# Side-chain replacements in a minibinder against an ABM domain-containing protein

Target sequence: MFIPEDAKSDHEVTLCLNGGAVLGPFLATWSKDAPTDVRELFREYDRFLQGEQQQRFKFHLHDTSSNSVHTVIVDFRNVAAICDHVRLHDHHAASS

Starting binder, 63 residues: PRVVIVYVNARSLEEAEATLRRILEPGLRLRLLRPVAPDRPGFVFEFDARRDARGRLRALRRR

Predicted complex (target, then binder):
Amino acid sequence: MFIPEDAKSDHEVTLCLNGGAVLGPFLATWSKDAPTDVRELFREYDRFLQGEQQQRFKFHLHDTSSNSVHTVIVDFRNVAAICDHVRLHDHHAASS
Amino acid sequence: PRVVIVYVNARSLEEAEATLRRILEPGLRLRLLRPVAPDRPGFVFEFDARRDARGRLRALRRR
């Protein structure tokens, strides 16, 4: 809702497991020219919470600033929360 | 602008907020965006992100 579909965005993704362990942050940049799985990760977790049967997924998160790819294999049953820290690059407001 | 969106697997809003308060830095203002679906666990929140001394965004507190 708050992320326009075409907007370029930087993400810091953190997974909080049921036992209190924290995975990440995983850095990922999304753009329409180089779409990474970062948006799919949140979409699939949302669907899992809605009762979808699929519980185990594999995501490739591409950090263009370091030219790194993080492969995250996750069983959503073990995940208590997923956090998306988003920075949008889609408008030209100057910082104060 | 910076924003953090968090999906929480919890059976009630109270459980979700308690979980977030244990994981996130104190002082973050939490805003409930929506439940994931009626009659199902899961909540979606928004809150302000903070930068650490290196300029990285932080929303989770380890330990």

The site on the target, an ABM domain-containing protein, centred on a strand that paired with the binder's first strand. Binder I5, Y7 and N9 made backbone hydrogen bonds with target D84, I82 and A80. Binder Y7, N9, R34, V36 and R40 met the target helix spanning F42 to Q50, while binder I23, L57 and L60 lay against a strand surface including target E12, T14 and C16.

All structures and binding effects here are model predictions, and experiments might show something different. Each design was made from and compared with the best so far, called the working design, which was initially the starting binder.

## Design 1: V36L

For V36L, predicted binding moved downward. Binder V36, in a loop, had rested against target L49 and Q50; with leucine, the binder could not be placed reliably. Both side chains are hydrophobic, so leucine's extra length may have been the difficulty.

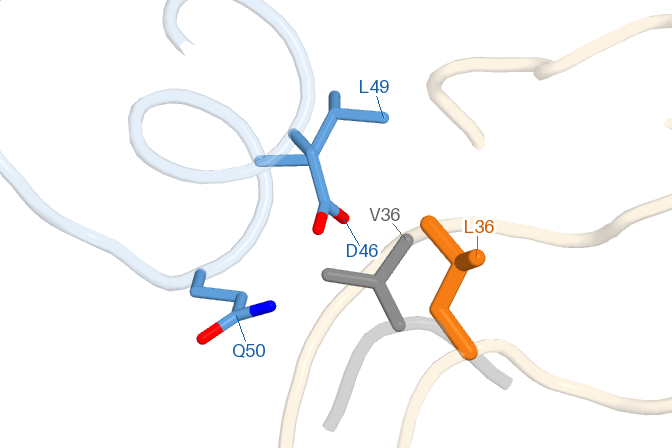
Binder V36L near target D46, L49 and Q50, with the old side chain gray, the new one orange and target residues blue. Each close-up shows one of several predicted models, with close polar atoms joined by dashes; the description keeps to bonds found in a majority of the models.

## Design 2: E46W and F47L

Adding E46W and F47L to the binder's third strand made about no difference to predicted binding. Binder W46 grazed target F2, where glutamate had had no steady partner, and L47 lost phenylalanine's faint contact with target C83. Both contacts were marginal, and neither replacement was kept.

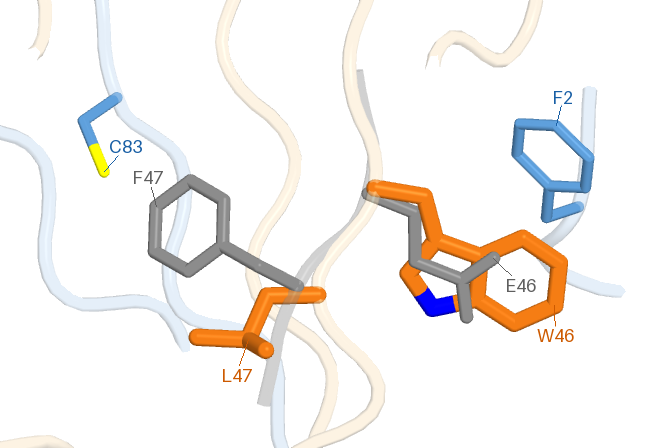
Binder E46W and F47L with target F2 and C83.

## Design 3: V8W

The V8W variant was a weaker predicted binder than the working design. Binder V8, on the first strand, had brushed target L49, A80 and A81. Tryptophan left the binding mode uncertain, perhaps because its large ring could not fit beside the paired strands.

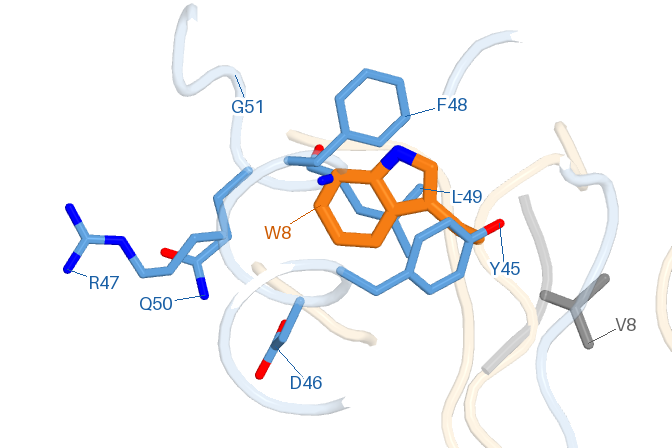
Binder V8W laid onto the earlier design's pose, beside target residues Y45 through G51.

## Design 4: L33I

L33I had essentially no effect on computed binding and was not kept. Neither isomer made steady target contact from this position on the binder's second strand, which probably explains the indifference.

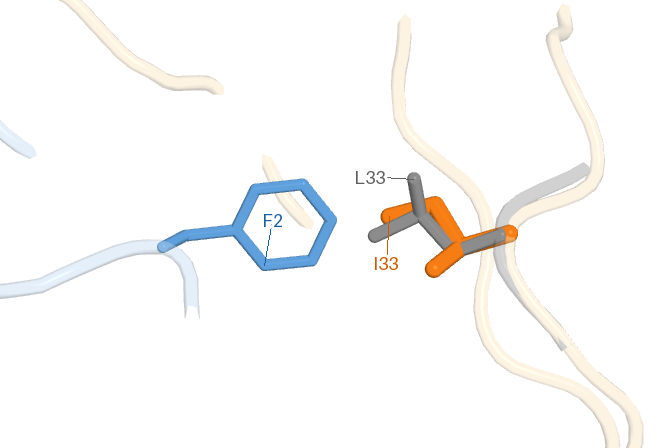
Binder L33I with target F2.

## Design 5: V36Y

With V36Y, predicted binding weakened. No dependable complex emerged once tyrosine replaced the binder valine lying against target L49 and Q50. Together with V36L, this suggested that the space beside the helix suited a compact side chain.

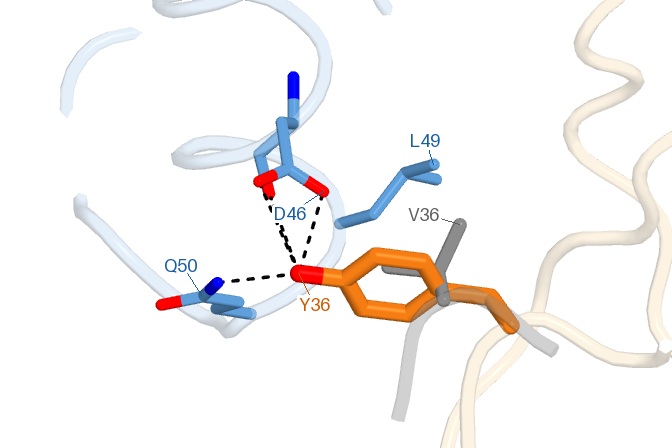
Binder V36Y near target D46, L49 and Q50.

## Design 6: I5L and R40P

For I5L with R40P, expected binding went down, and the binder's placement became uncertain. Binder I5 had paired with the backbone of target D84, and binder R40 had leaned on target Q50 and hydrogen-bonded to its backbone. Leucine favors strands less than isoleucine, and proline restricts a loop, so either could have contributed.

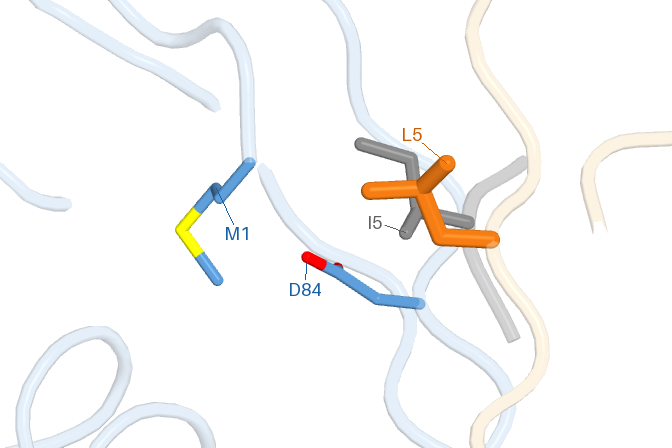
Binder I5L with target M1 and D84.

## Design 7: V8M and I23V

Adding V8M and I23V made modelled binding weaker, leaving no well-defined complex. Binder V8 had lightly touched target L49, A80 and A81, while I23, in the binder's helix, had covered target C16. Crowding at the first position or shortened reach at the second were both plausible.

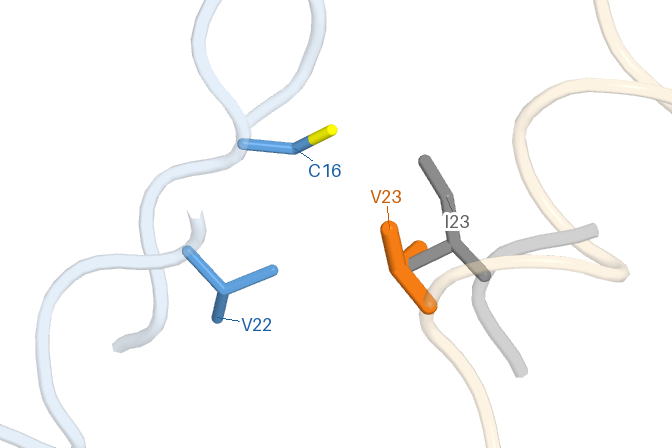
Binder I23V with target C16 and V22.

## Design 8: Y7Q

The Y7Q variant was predicted to be a weaker binder. Binder Y7 had laid its ring against target F42, Y45 and D46 while its backbone bonded to target I82. Glutamine offers the same backbone groups, yet gave no reliable placement, suggesting that the aromatic surface mattered.

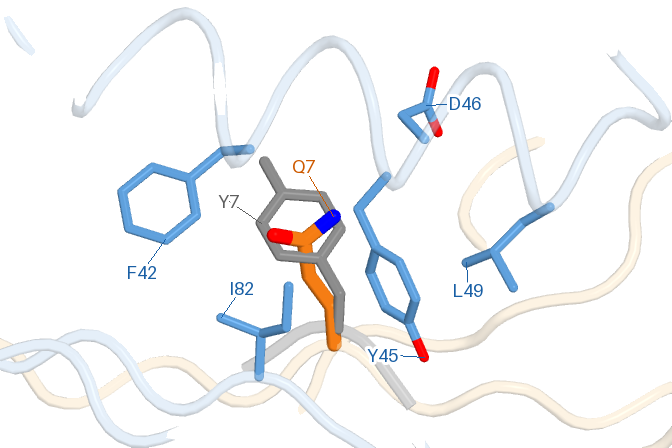
Binder Y7Q among target F42, Y45, D46, L49 and I82.

## Design 9: V8L and N9K

V8L with N9K weakened predicted binding and left the bound arrangement unresolved. Binder N9, in the loop just after V8, had contacted target L49 and A80 and made a backbone hydrogen bond with the latter. Both replacements lengthened side chains in a possibly cramped corner, but their effects could not be separated.

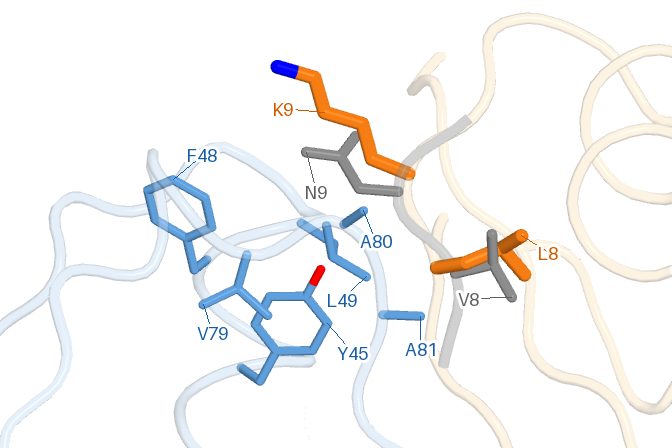
Binder V8L and N9K near target Y45, F48, L49, V79, A80 and A81.

## Design 10: L60F

With L60F, predicted binding improved greatly. Binder L60, in a loop, had contacted target T14 and C16; phenylalanine instead lay against T14 and C83. Its broad ring probably covered this uncharged patch better, outweighing a lost backbone hydrogen bond between binder V3 and target V86. This became the working design.

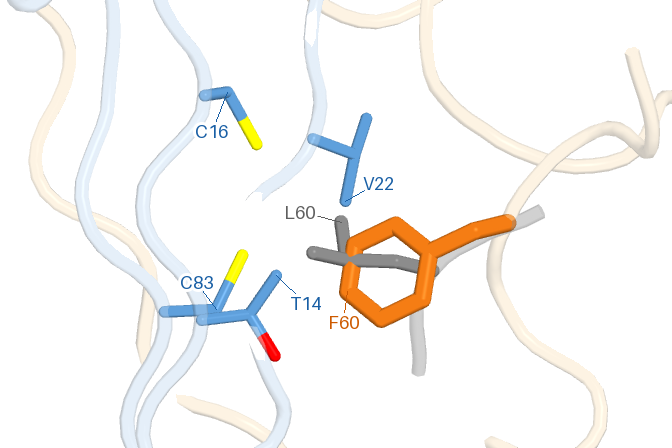
Binder L60F with target T14, C16, V22 and C83.

## Design 11: V4Q and I5W

For V4Q with I5W, computed binding fell sharply. Binder Q4 still met target H85, and W5 kept the backbone bond to target D84 while reaching target M1 and V86. Binder P1 gained contact and a backbone bond with target L88, but binder R2 came close to target R87. Repulsion between those arginines, or losing two strand-favoring, beta-branched residues, may have outweighed the added contacts.

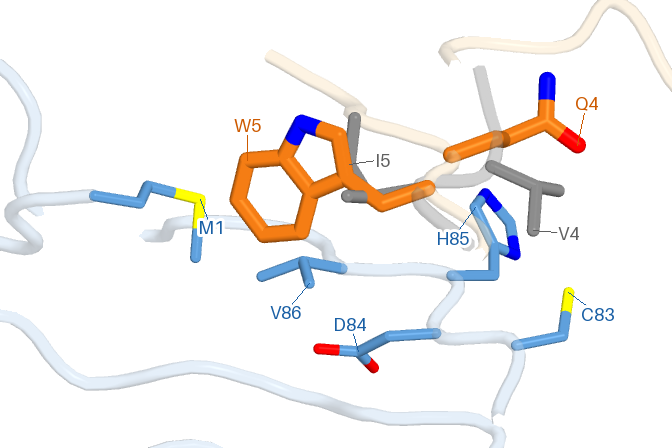
Binder V4Q and I5W with target M1 and C83 through V86.

## Design 12: V6A

Adding V6A left expected binding about the same. Binder V6 had sat against target C83, whereas alanine only skimmed target I82 and C83. This first-strand side chain apparently contributed little, and the working design kept valine.

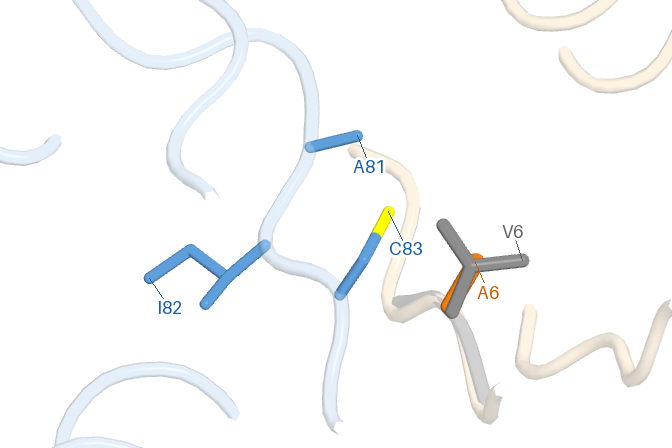
Binder V6A with target A81, I82 and C83.

## Design 13: L57H

The L57H variant was a weaker predicted binder. Both residues, on the binder's fourth strand, contacted target H85, and binder F60 even gained contact with target C16. The contacts did not explain the decline, though partly burying a more polar side chain may have been costly.

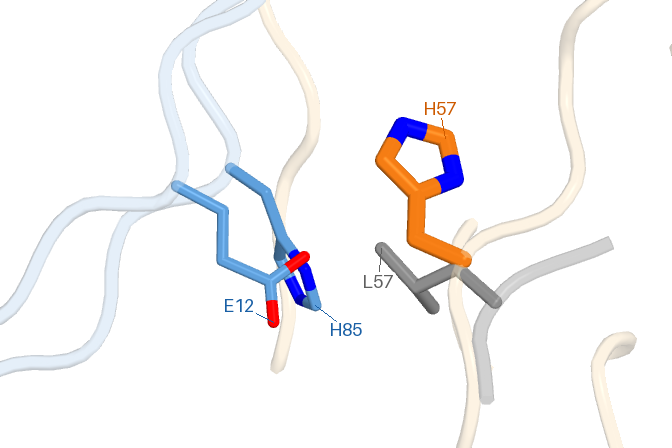
Binder L57H with target E12 and H85.

## Design 14: L28V

L28V improved modelled binding. Neither residue at this binder loop position touched the target steadily, but binder F47 now settled against target C83. The benefit may therefore have come indirectly, through the binder's own packing. L28V joined L60F in the working design.

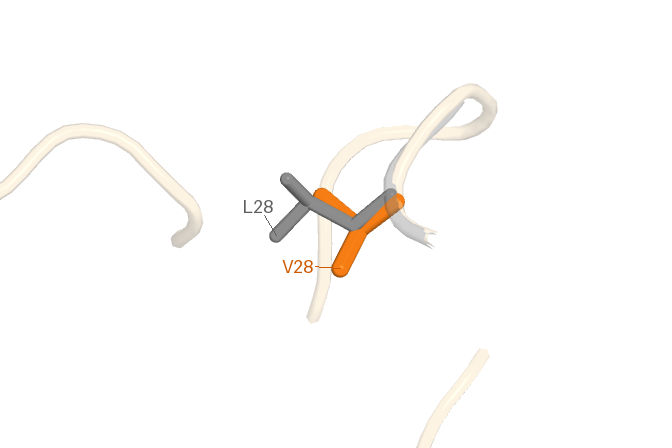
Binder L28V, with no target residue close enough to be drawn.

## Design 15: N9I

With N9I, predicted binding weakened greatly. Binder N9 had fitted against target L49 and A80, bonding to the A80 backbone; isoleucine gave no trustworthy arrangement. Asparagine readily adopts loop conformations that beta-branched residues resist, which may have mattered for that bond.

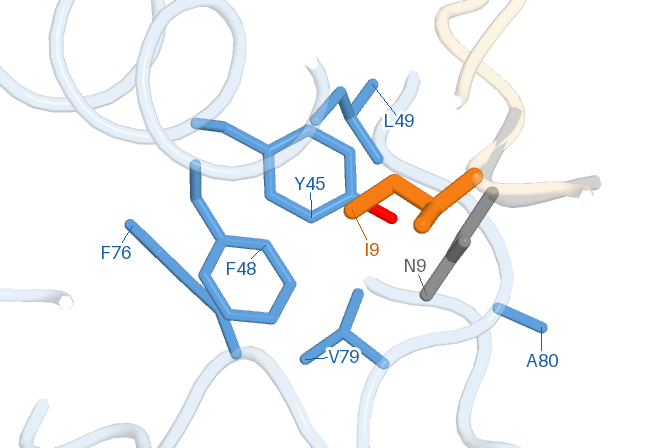
Binder N9I laid onto the earlier design's pose, near target Y45, F48, L49, F76, V79 and A80.

## Design 16: R2M and R40G

For R2M with R40G, predicted binding moved upward. Binder M2 lay against target H85 as arginine had, while G40 gave up the contact and hydrogen bond with target Q50. Binder F60 gained target V22, and binder Y7 lost target D46. Less positive charge near target R87 or a freer loop might have helped, but neither replacement was tested alone. Both entered the working design.

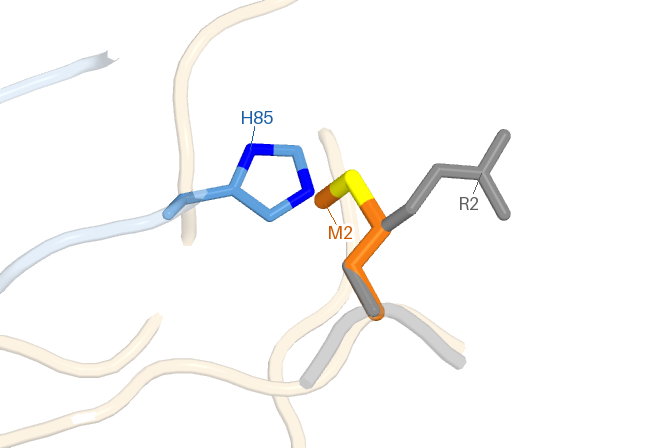
Binder R2M with target H85.

## Design 17: V8M

Adding V8M alone made computed binding much weaker. Binder V8 had just brushed target L49, A80 and A81; methionine pressed against A81, and binder F60 lost contact with target V22. The longer side chain may have shifted the binder, consistent with the declines in every design that enlarged position 8.

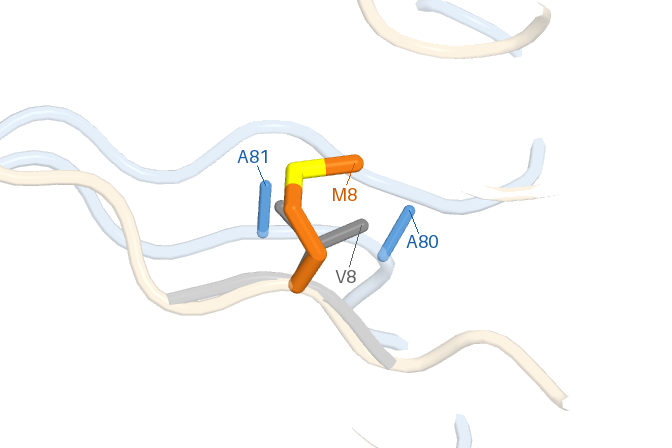
Binder V8M with target A80 and A81.

## The best design: R2M, L28V, R40G and L60F

The top-ranked design carried these four replacements. It was predicted to bind far better than the start, with a confidently modelled interface.

Final sequence: PMVVIVYVNARSLEEAEATLRRILEPGVRLRLLRPVAPDGPGFVFEFDARRDARGRLRAFRRR

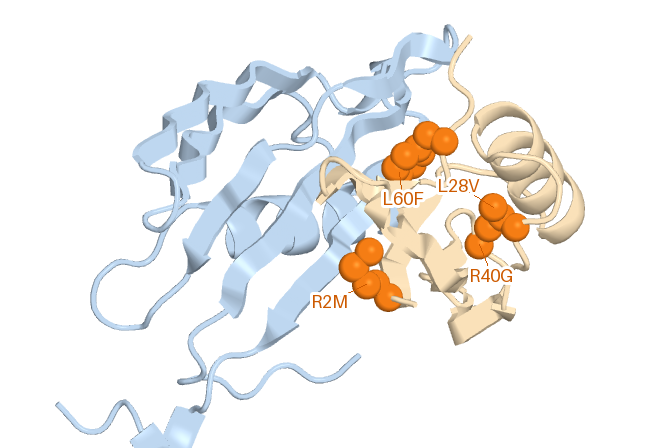
The whole final complex, with the target pale blue, the binder pale orange and side chains that differ from the start as orange spheres.

## What this target wants from a binder

The predictions favored backbone pairing of binder positions 5, 7 and 9 with target D84, I82 and A80, supported by two aromatic side chains: binder Y7 against target F42 and Y45, and binder F60 against target T14, V22 and C83. Near target L49, they preferred compact binder residues, with valine at 8 and 36 and asparagine at 9. Leucine at binder 57 suited target H85 better than histidine, and valine at binder 28 helped from outside the interface.

The best model also held salt bridges from binder R34 to target D46 and from binder R51 to target E12, though neither was tested by replacement. Binder M2 and G40 were favored as a pair, while positions 6, 33, 46 and 47 tolerated the changes tried.

The predictions argued against enlarging binder positions 8 or 36, removing the ring at 7, placing isoleucine at 9, or combining glutamine at 4 with tryptophan at 5.